# A nanobody against a bacterial nucleotidyltransferase domain-containing protein

Target sequence: MKKDKEDIQIQLEPTMLQEIIKRIRDFCPEKIILFGSYGYGKPTIDSDIDLLIIKNNVESKRKESVKIRKELRGFKKPFDIIVTTTQEFEFYSNKWINSVFAEAKRKGIVVYERA

Starting nanobody, numbered sequentially along the chain: EVQLVESGGGLVQAGDSLRLSCTASGRTFGYILMAWFRQAPGKEREFVSVIKLILGTTDYADSVRGRFSISADSAKNTVYLQMNSLKPEDTAVYYCAVGRNRIDTDVRDPADYDHWGQGTQVTVSS

Structure prediction before any mutation:
């Protein structure tokens, strides 16, 4: 069996990603970054879809992540949703070289940007 | 690995139209930038147009804006370049390229694209 066939079988459908992004847009993100195994690794069937949601303003990052997870329940996929601010992302992605923020900055795929 | 297959080039007269297509196959996930570059003899490869597949946003070199139109069929991993009002200075080999759209990506820089097609010749006679 060729290695490329197995890699192709374990990837996120482009149309599903578009629908996921469409649902998250209602939360007014500035940028959405796909990170982790779906962004730059080799995902398995049990891998989380890891999304970093960057906003200019948010009252509660925790409450916002819970709301977004609820909106995404219909996709029947495990999600890891991290909500952050533009200011916080810039600070931690530069300060903490091994952090999820730094890795997302270096290797993540920007799948949404506010025009 | 990613494979890119271009088609649609040819010889046309100034003022004519052509439509190029490029289909990506293989491990295509994450390659949401699909772009056209061109290279005339004796010149460096230059940016023509890009589409961000998930976002749908497009960009064009100033020299082609208003005359060329990029579009995509994401289900088929195919990008199209509709080239209208062609001029002799549009004569070049046209290359399809794909990239990942990272935070520091310059969509106009060929160095930021990971995979390239073989190119298709477009010749515009006066």
């Amino acid at each position: 069996m060729k290695k490329d066939k197995e890699d192709i079988q374990i990837q996120l459908e482009p149309t599903m990603l578009q629908e996921i992004i469409k649902r998250i847009r209602d939360f007014c993100p500035e940028k959405i970054i796909l990170f982790g195994s779906y962004g730059y690794g080799k995902p398995t069937i049990d891998s989380d879809i890891d999304l970093l949601i960057i906003k200019n303003n948010v009252e509660s990052k925790r409450k916002e992540s819970v709301k977004i997870r609820k909106e995404l329940r219909g996709f029947k996929k495990p999600f890891d949703i991290i909500v952050t601010t533009t200011q916080e992302f810039e600070f931690y992605s530069n300060k903490w070289i091994n952090s999820v923020f730094a890795e997302a900055k270096r290797k993540g795929i920007v799948v949404y940007e506010r025009a | 690995e990613v494979q890119l297959v271009e088609s649609g080039g040819g010889l046309v007269q100034a003022g004519d139209s052509l439509r190029l297509s490029c289909t990506a196959s293989g491990r295509t996930f994450g390659y949401i930038l699909m772009a056209w570059f061109r290279q005339a003899p004796g010149k460096e490869r230059e940016f023509v147009s890009v589409i961000k597949l998930i976002l749908g946003t497009t960009d064009y070199a100033d020299s082609v804006r208003g005359r060329f139109s990029i579009s995509a069929d994401s289900a088929k991993n195919t990008v199209y370049l509709q080239m209208n009002s062609l001029k002799p200075e549009d004569t070049a080999v046209y290359y399809c390229a794909v990239g990942r759209n990272r935070i520091d990506t310059d969509v106009r820089d060929p160095a930021d694209y990971d995979h390239w097609g073989q190119g298709t010749q477009v010749t515009v006679s006066s």

All structures and binding outcomes here are computer predictions, not experimental measurements.

## The CDR3 and CDR1 loops

Problem, round 1. Does isoleucine in place of the binder's Arg102, in CDR3, improve predicted binding?

Solution. No, it is about the same, and the starting design remains the running best. Arginine rests against the target's Lys107, while isoleucine also reaches Arg106. The pose shifts, trading contacts elsewhere: the binder's Phe29, for example, meets the target's Pro43 but leaves Leu12 and Leu34. Gains and losses may cancel.

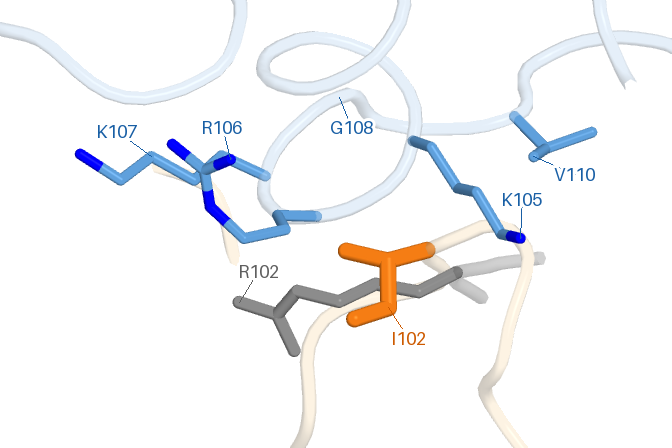
Isoleucine in place of Arg102 near the target's Arg106 and Lys107, with the old side chain gray, the new one orange and target residues blue. Here and below, any dashes link polar atoms that lie close in one sampled model; a bond that most other predictions lack is treated as absent in the text.

Problem, round 2. Judge isoleucine in place of Asn101, in CDR3: does predicted binding drop?

Solution. Yes, steeply, and the mutation is discarded. Asparagine holds the target's Val110 both backbone to backbone and through a side-chain hydrogen bond to its main chain. Isoleucine cannot make that side-chain bond, which may help explain why no reliable binding arrangement emerges.

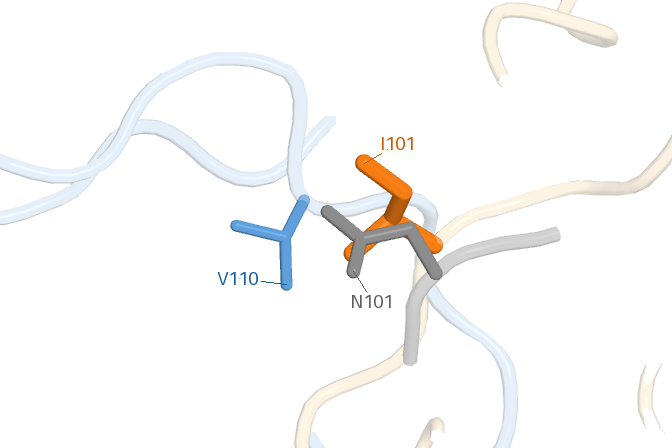
Isoleucine in place of Asn101, beside the target's Val110.

Problem, round 3. True or false: valine in place of Gly30, in CDR1, costs predicted binding.

Solution. False; a gain is predicted, and this becomes the running best. Glycine only grazes the target's Ile109, whereas valine also brushes Tyr38 and Gly39. The binder's Arg100 now settles against Ile109 too. A small nonpolar side chain may fill spare room, though its own contacts are light.

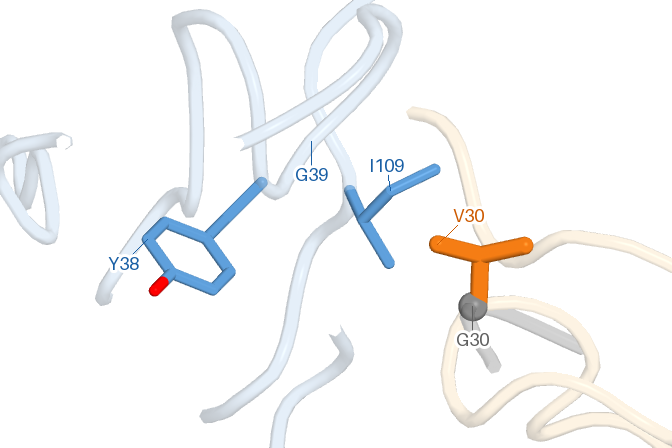
Valine in place of Gly30, with the target's Tyr38, Gly39 and Ile109.

Problem, round 4. Is arginine in place of Ile32, in CDR1, worth trying?

Solution. Probably not; binding is predicted to fall, so Ile32 stays. Isoleucine lies against the target's Ile109 and Val111, but arginine merely skims Ile109. The binder's Ile54 also loses packing with the target's Pro14 and Gln18, despite a new backbone hydrogen bond to Gln18. A long, charged chain seems a poor match for this nonpolar patch.

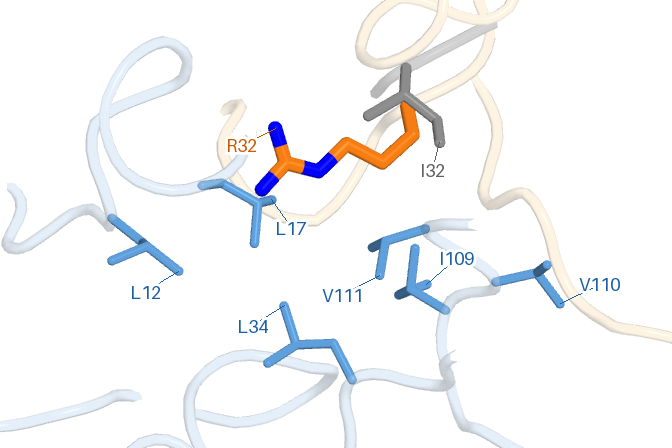
Arginine in place of Ile32, near the target's Ile109 and Val111.

## CDR2 and CDR3 along the target's helices and strands

Problem, round 5. Does aspartate in place of Ile54, in CDR2, reduce predicted affinity?

Solution. Yes, it appears to fall sharply, and Ile54 stays. Isoleucine nestles against Pro14, Leu17 and Gln18 on a target helix; with aspartate, the model cannot place the binder with confidence. Burying a charge against this largely nonpolar surface is probably costly.

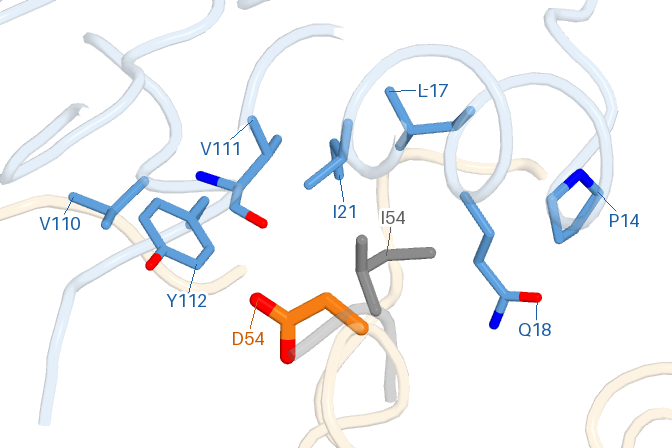
Aspartate in place of Ile54, by the target's Pro14, Leu17 and Gln18.

Problem, round 6. Does lysine in place of Ile103, in CDR3, improve predicted binding?

Solution. No, it is a large regression and is set aside. Isoleucine sits against the target's Ile33, Phe89 and Lys105, while the lysine variant has no dependable docked position. A positive charge likely fits badly among hydrophobic side chains and beside another lysine.

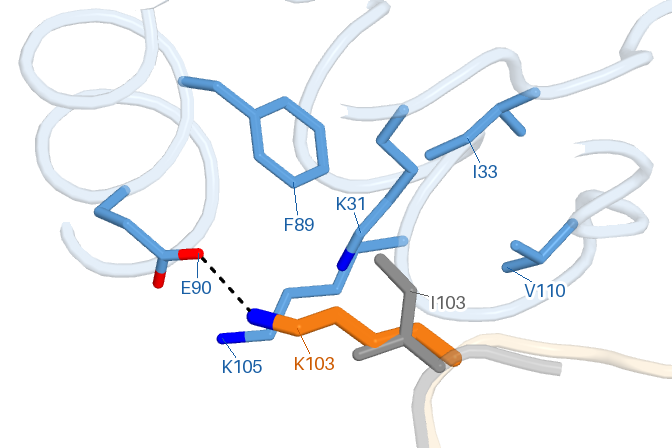
Lysine in place of Ile103, with the target's Ile33, Phe89 and Lys105.

Problem, round 7. Judge asparagine in place of Leu55, in CDR2: does predicted binding drop?

Solution. Yes, a long way, so the running best keeps leucine. Leucine covers Val111, Tyr112 and Glu113 on a target strand, whereas asparagine makes no lasting contact. It seems to give up leucine's packing without reaching a hydrogen-bond partner in return.

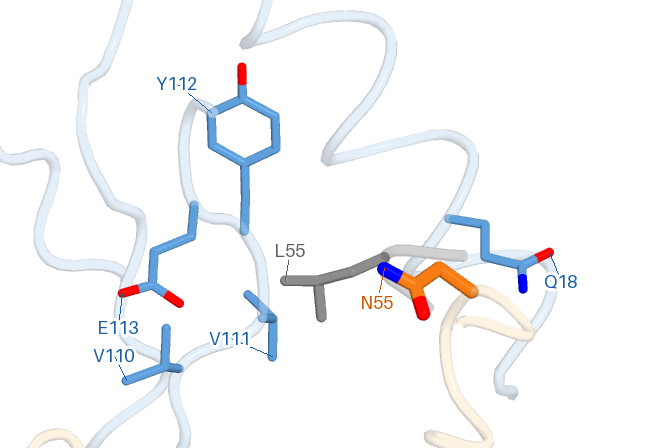
Asparagine in place of Leu55, along the target's Val111, Tyr112 and Glu113.

Problem, round 8. True or false: leucine in place of Asn101, in CDR3, costs predicted binding.

Solution. True, a loss is predicted, and Asn101 stays. Leucine preserves the backbone pairing with the target's Val110 and leans on that residue, but the side-chain hydrogen bond is gone. Both nonpolar replacements suggest that this bond matters. Isoleucine may fare worse because it branches closer to the backbone.

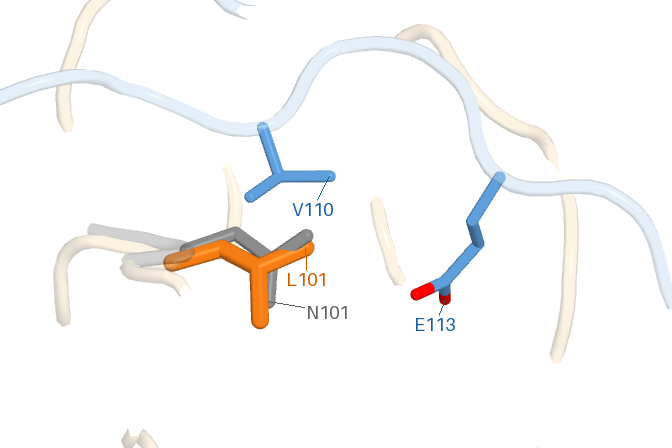
Leucine in place of Asn101, near the target's Val110 and Glu113.

Problem, round 9. Is glutamate in place of Lys52, in CDR2, worth trying?

Solution. Probably not; binding is predicted to fall heavily, and the mutation is dropped. Lysine forms a salt bridge with the target's Glu113, while glutamate finds no stable partner. The binder's Ile54 and Leu55 lose some packing as well. Repulsion between the glutamates plausibly unsettles the loop.

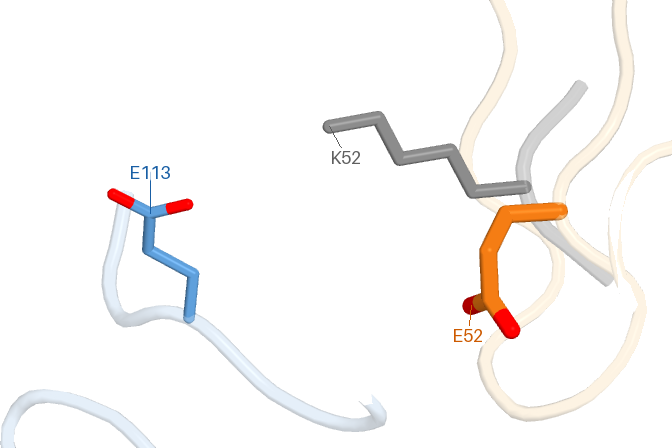
Glutamate in place of Lys52, with the target's Glu113.

Problem, round 10. Does phenylalanine in place of Arg100, in CDR3, reduce predicted affinity?

Solution. Yes, it seems to decrease, so Arg100 stays. Both side chains lie against the target's Ile109, and the contacts do not explain the loss.

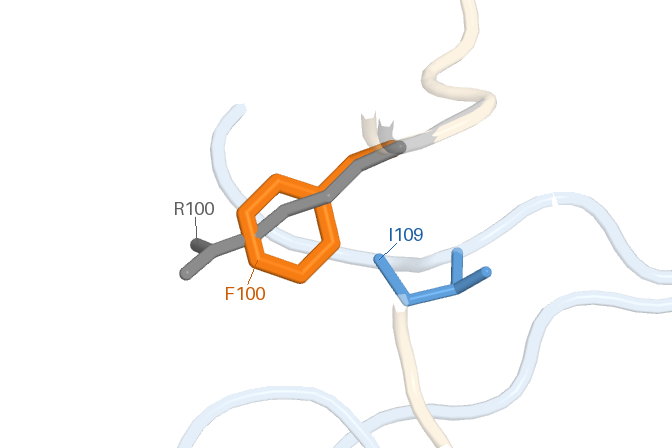
Phenylalanine in place of Arg100, beside the target's Ile109.

## The nonpolar surface facing CDR1 and CDR2

Problem, round 11. Does alanine in place of Ile32, in CDR1, improve predicted binding?

Solution. No, it is a regression and is not kept. Isoleucine's contacts with the target's Ile109 and Val111 vanish, and the binder's Ile54 again loses its packing with the target's Pro14 and Gln18. Alanine appears too short to reach the patch, and Ile32 may also help position CDR2.

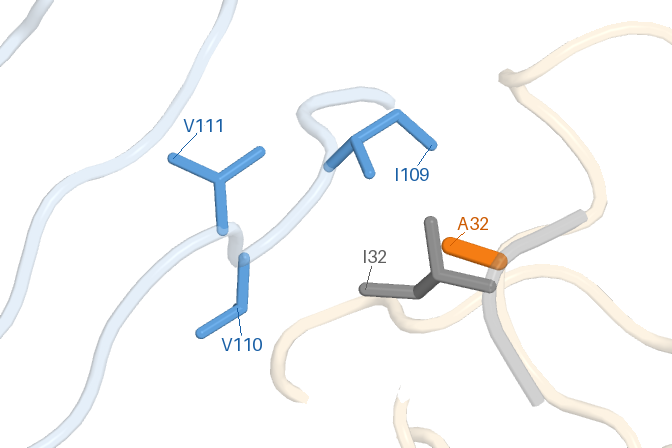
Alanine in place of Ile32, facing the target's Ile109 and Val111.

Problem, round 12. Judge tyrosine in place of Ile54, in CDR2: does predicted binding drop?

Solution. Yes, though less than with aspartate, and Ile54 stays. Tyrosine meets the same target residues as isoleucine: Pro14, Leu17 and Gln18. The contacts leave the decline unexplained, although a broad ring might fit less snugly.

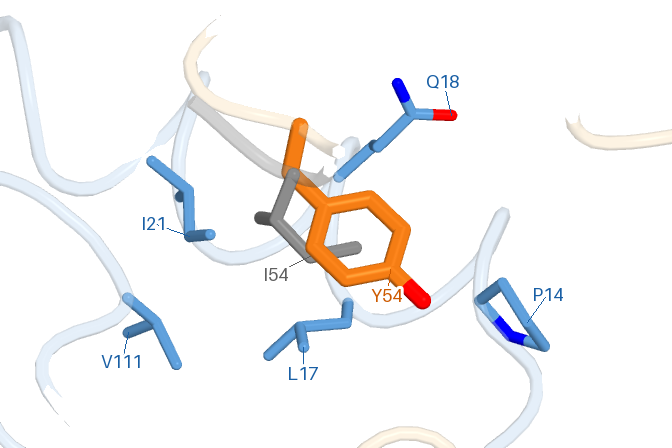
Tyrosine in place of Ile54, by the target's Pro14, Leu17 and Gln18.

Problem, round 13. True or false: glutamine in place of Phe29, in CDR1, costs predicted binding.

Solution. True, the prediction worsens, so Phe29 stays. Phenylalanine fits among the target's Gln11, Leu12, Leu17, Leu34 and Tyr38. Glutamine keeps the backbone hydrogen bond to Gln11 and adds bonds to the main chain of Leu12 and Tyr38, but stops packing against Leu17, Leu34 and Tyr38. The new bonds apparently cannot repay the lost hydrophobic burial.

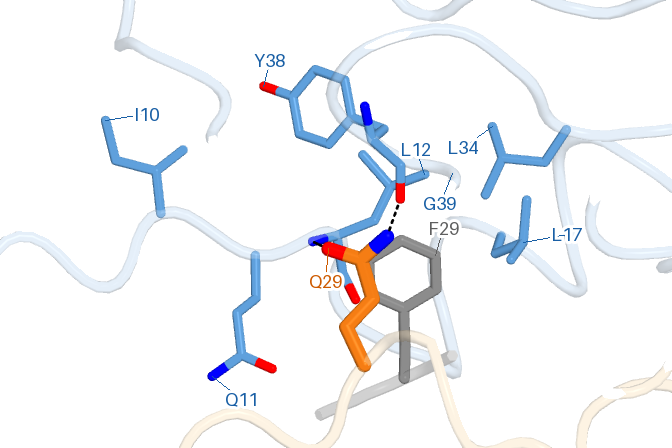
Glutamine in place of Phe29, among the target's Gln11, Leu12, Leu17, Leu34 and Tyr38.

## The target's C-terminal strand and the flanking loops

Problem, round 14. Is glutamine in place of Leu55, in CDR2, worth trying?

Solution. Probably, yes; a gain in binding is predicted, and it joins Val30 in the running best. Glutamine gives up leucine's contact with the target's Val111, but stays against Tyr112 and Glu113 and hydrogen-bonds to the Glu113 backbone. One carbon longer than asparagine, it presumably has the reach that asparagine lacks. The gain comes even though the binder's Lys52 loses its salt bridge and Arg100 its packing with the target's Ile109.

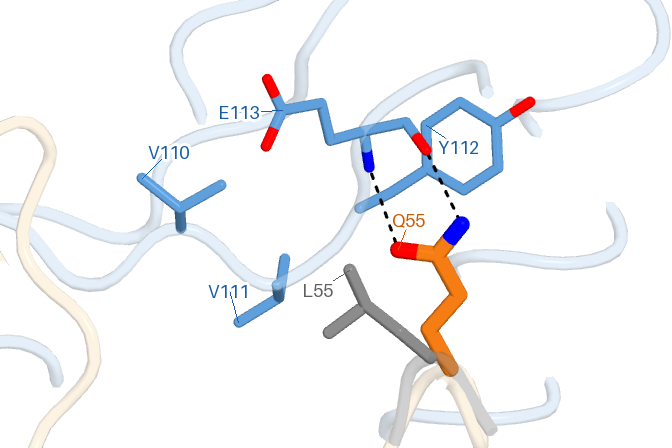
Glutamine in place of Leu55, along the target's Val111, Tyr112 and Glu113.

Problem, round 15. Does glutamine in place of Arg27, in CDR1, reduce predicted affinity?

Solution. No, it seems steady, and the running best keeps Arg27. Arginine only grazes the target's Gln9, and glutamine lightly touches Gln9 and Gln11. The binder's Thr28 and Phe29 gain backbone hydrogen bonds to Gln11, without evident benefit. This side chain probably contributes little in the current pose.

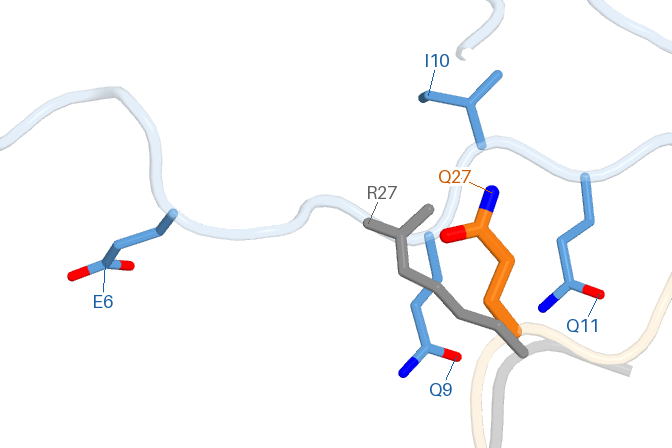
Glutamine in place of Arg27, near the target's Gln9 and Gln11.

Problem, round 16. Does phenylalanine in place of Arg102, in CDR3, improve predicted binding?

Solution. No, it is a regression, so Arg102 stays. The ring keeps arginine's contact with the target's Lys107 and adds Ile109. The binder's Arg100 also returns to Ile109, while Val30 loses its packing there. The ring may displace a useful contact, but the cause is uncertain.

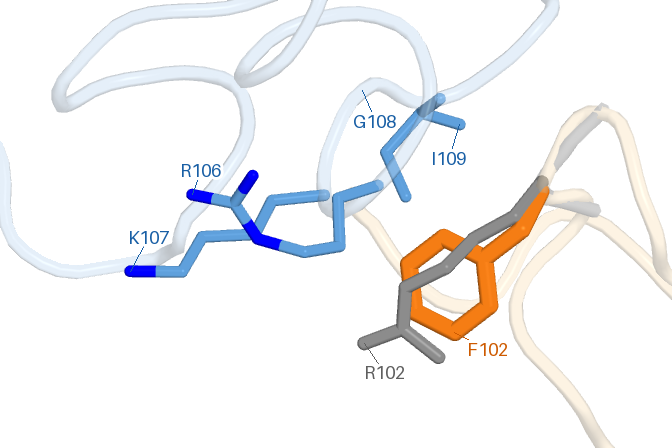
Phenylalanine in place of Arg102, with the target's Lys107 and Ile109.

Problem, round 17. Judge glutamine in place of Lys52, in CDR2: does predicted binding drop?

Solution. No, it climbs, and the mutation enters the running best. With Gln55 present, lysine makes only glancing contact with the target's Glu113. Glutamine instead hydrogen-bonds to the backbone of the target's Val110 and Val111. Its neutral amide seems to suit the strand while avoiding the repulsion that glutamate would face.

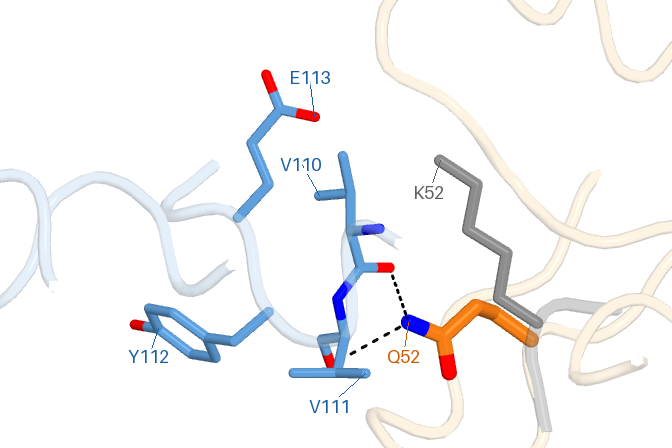
Glutamine in place of Lys52, beside the target's Val110, Val111 and Glu113.

Problem, round 18. True or false: with Gln52 and Gln55 present, alanine in place of Ile32 costs predicted binding.

Solution. True, a loss is again predicted, and Ile32 stays. Isoleucine's packing against the target's Ile109 and Val111 shrinks to a faint touch on Ile109. The new CDR2 hydrogen bonds do not seem to make this nonpolar contact dispensable.

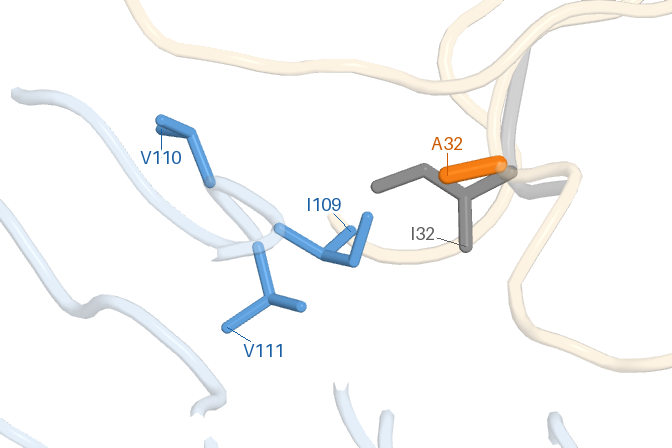
Alanine in place of Ile32, near the target's Ile109, Val110 and Val111.

## The complete interface

The best design overall carries valine in place of Gly30, glutamine in place of Lys52 and glutamine in place of Leu55. It is predicted to bind far better than the start, with a confidently modelled interface.

Final sequence: EVQLVESGGGLVQAGDSLRLSCTASGRTFVYILMAWFRQAPGKEREFVSVIQLIQGTTDYADSVRGRFSISADSAKNTVYLQMNSLKPEDTAVYYCAVGRNRIDTDVRDPADYDHWGQGTQVTVSS

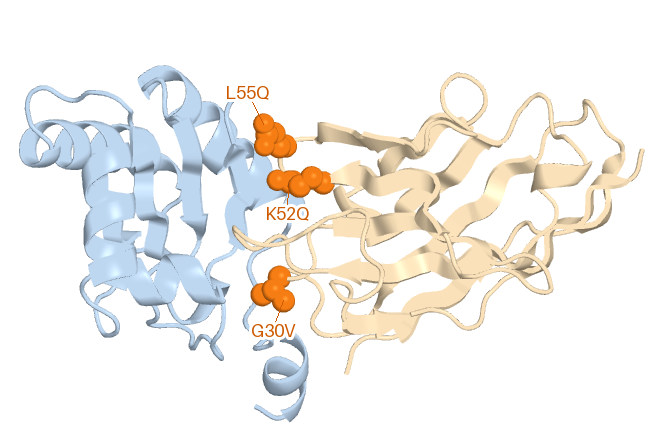
The whole final complex, with the target pale blue, the binder pale orange and the side chains that differ from the start as orange spheres.

## What this target wants from a binder

The predictions favor amides at binder positions 52, 55 and 101, where they hydrogen-bond to the backbone of the target strand around Val110 to Glu113. Asn101 pairs with Val110, Gln52 reaches Val110 and Val111, and Gln55 reaches Glu113. Length appears to matter, since asparagine at 55 fares far worse than glutamine.

Around these bonds, the predictions favor well-fitted nonpolar side chains. The binder's Phe29 meets the target's Gln11, Leu12 and Tyr38, Val30 meets Ile109, and Ile32 covers Ile109 and Val111. The binder's Ile54 lies on the target helix at Pro14, Leu17, Gln18 and Ile21, and Ile103 sits against Ile33, Phe89 and Lys105. Position 27 tolerates glutamine and position 102 isoleucine, neither with a predicted gain.

The predictions argue against arginine or alanine at 32, aspartate at 54, lysine at 103, glutamate at 52, glutamine at 29, and leucine or isoleucine at 101. They also disfavor the aromatic rings tried at 54, 100 and 102, even though those rings keep contact with the target.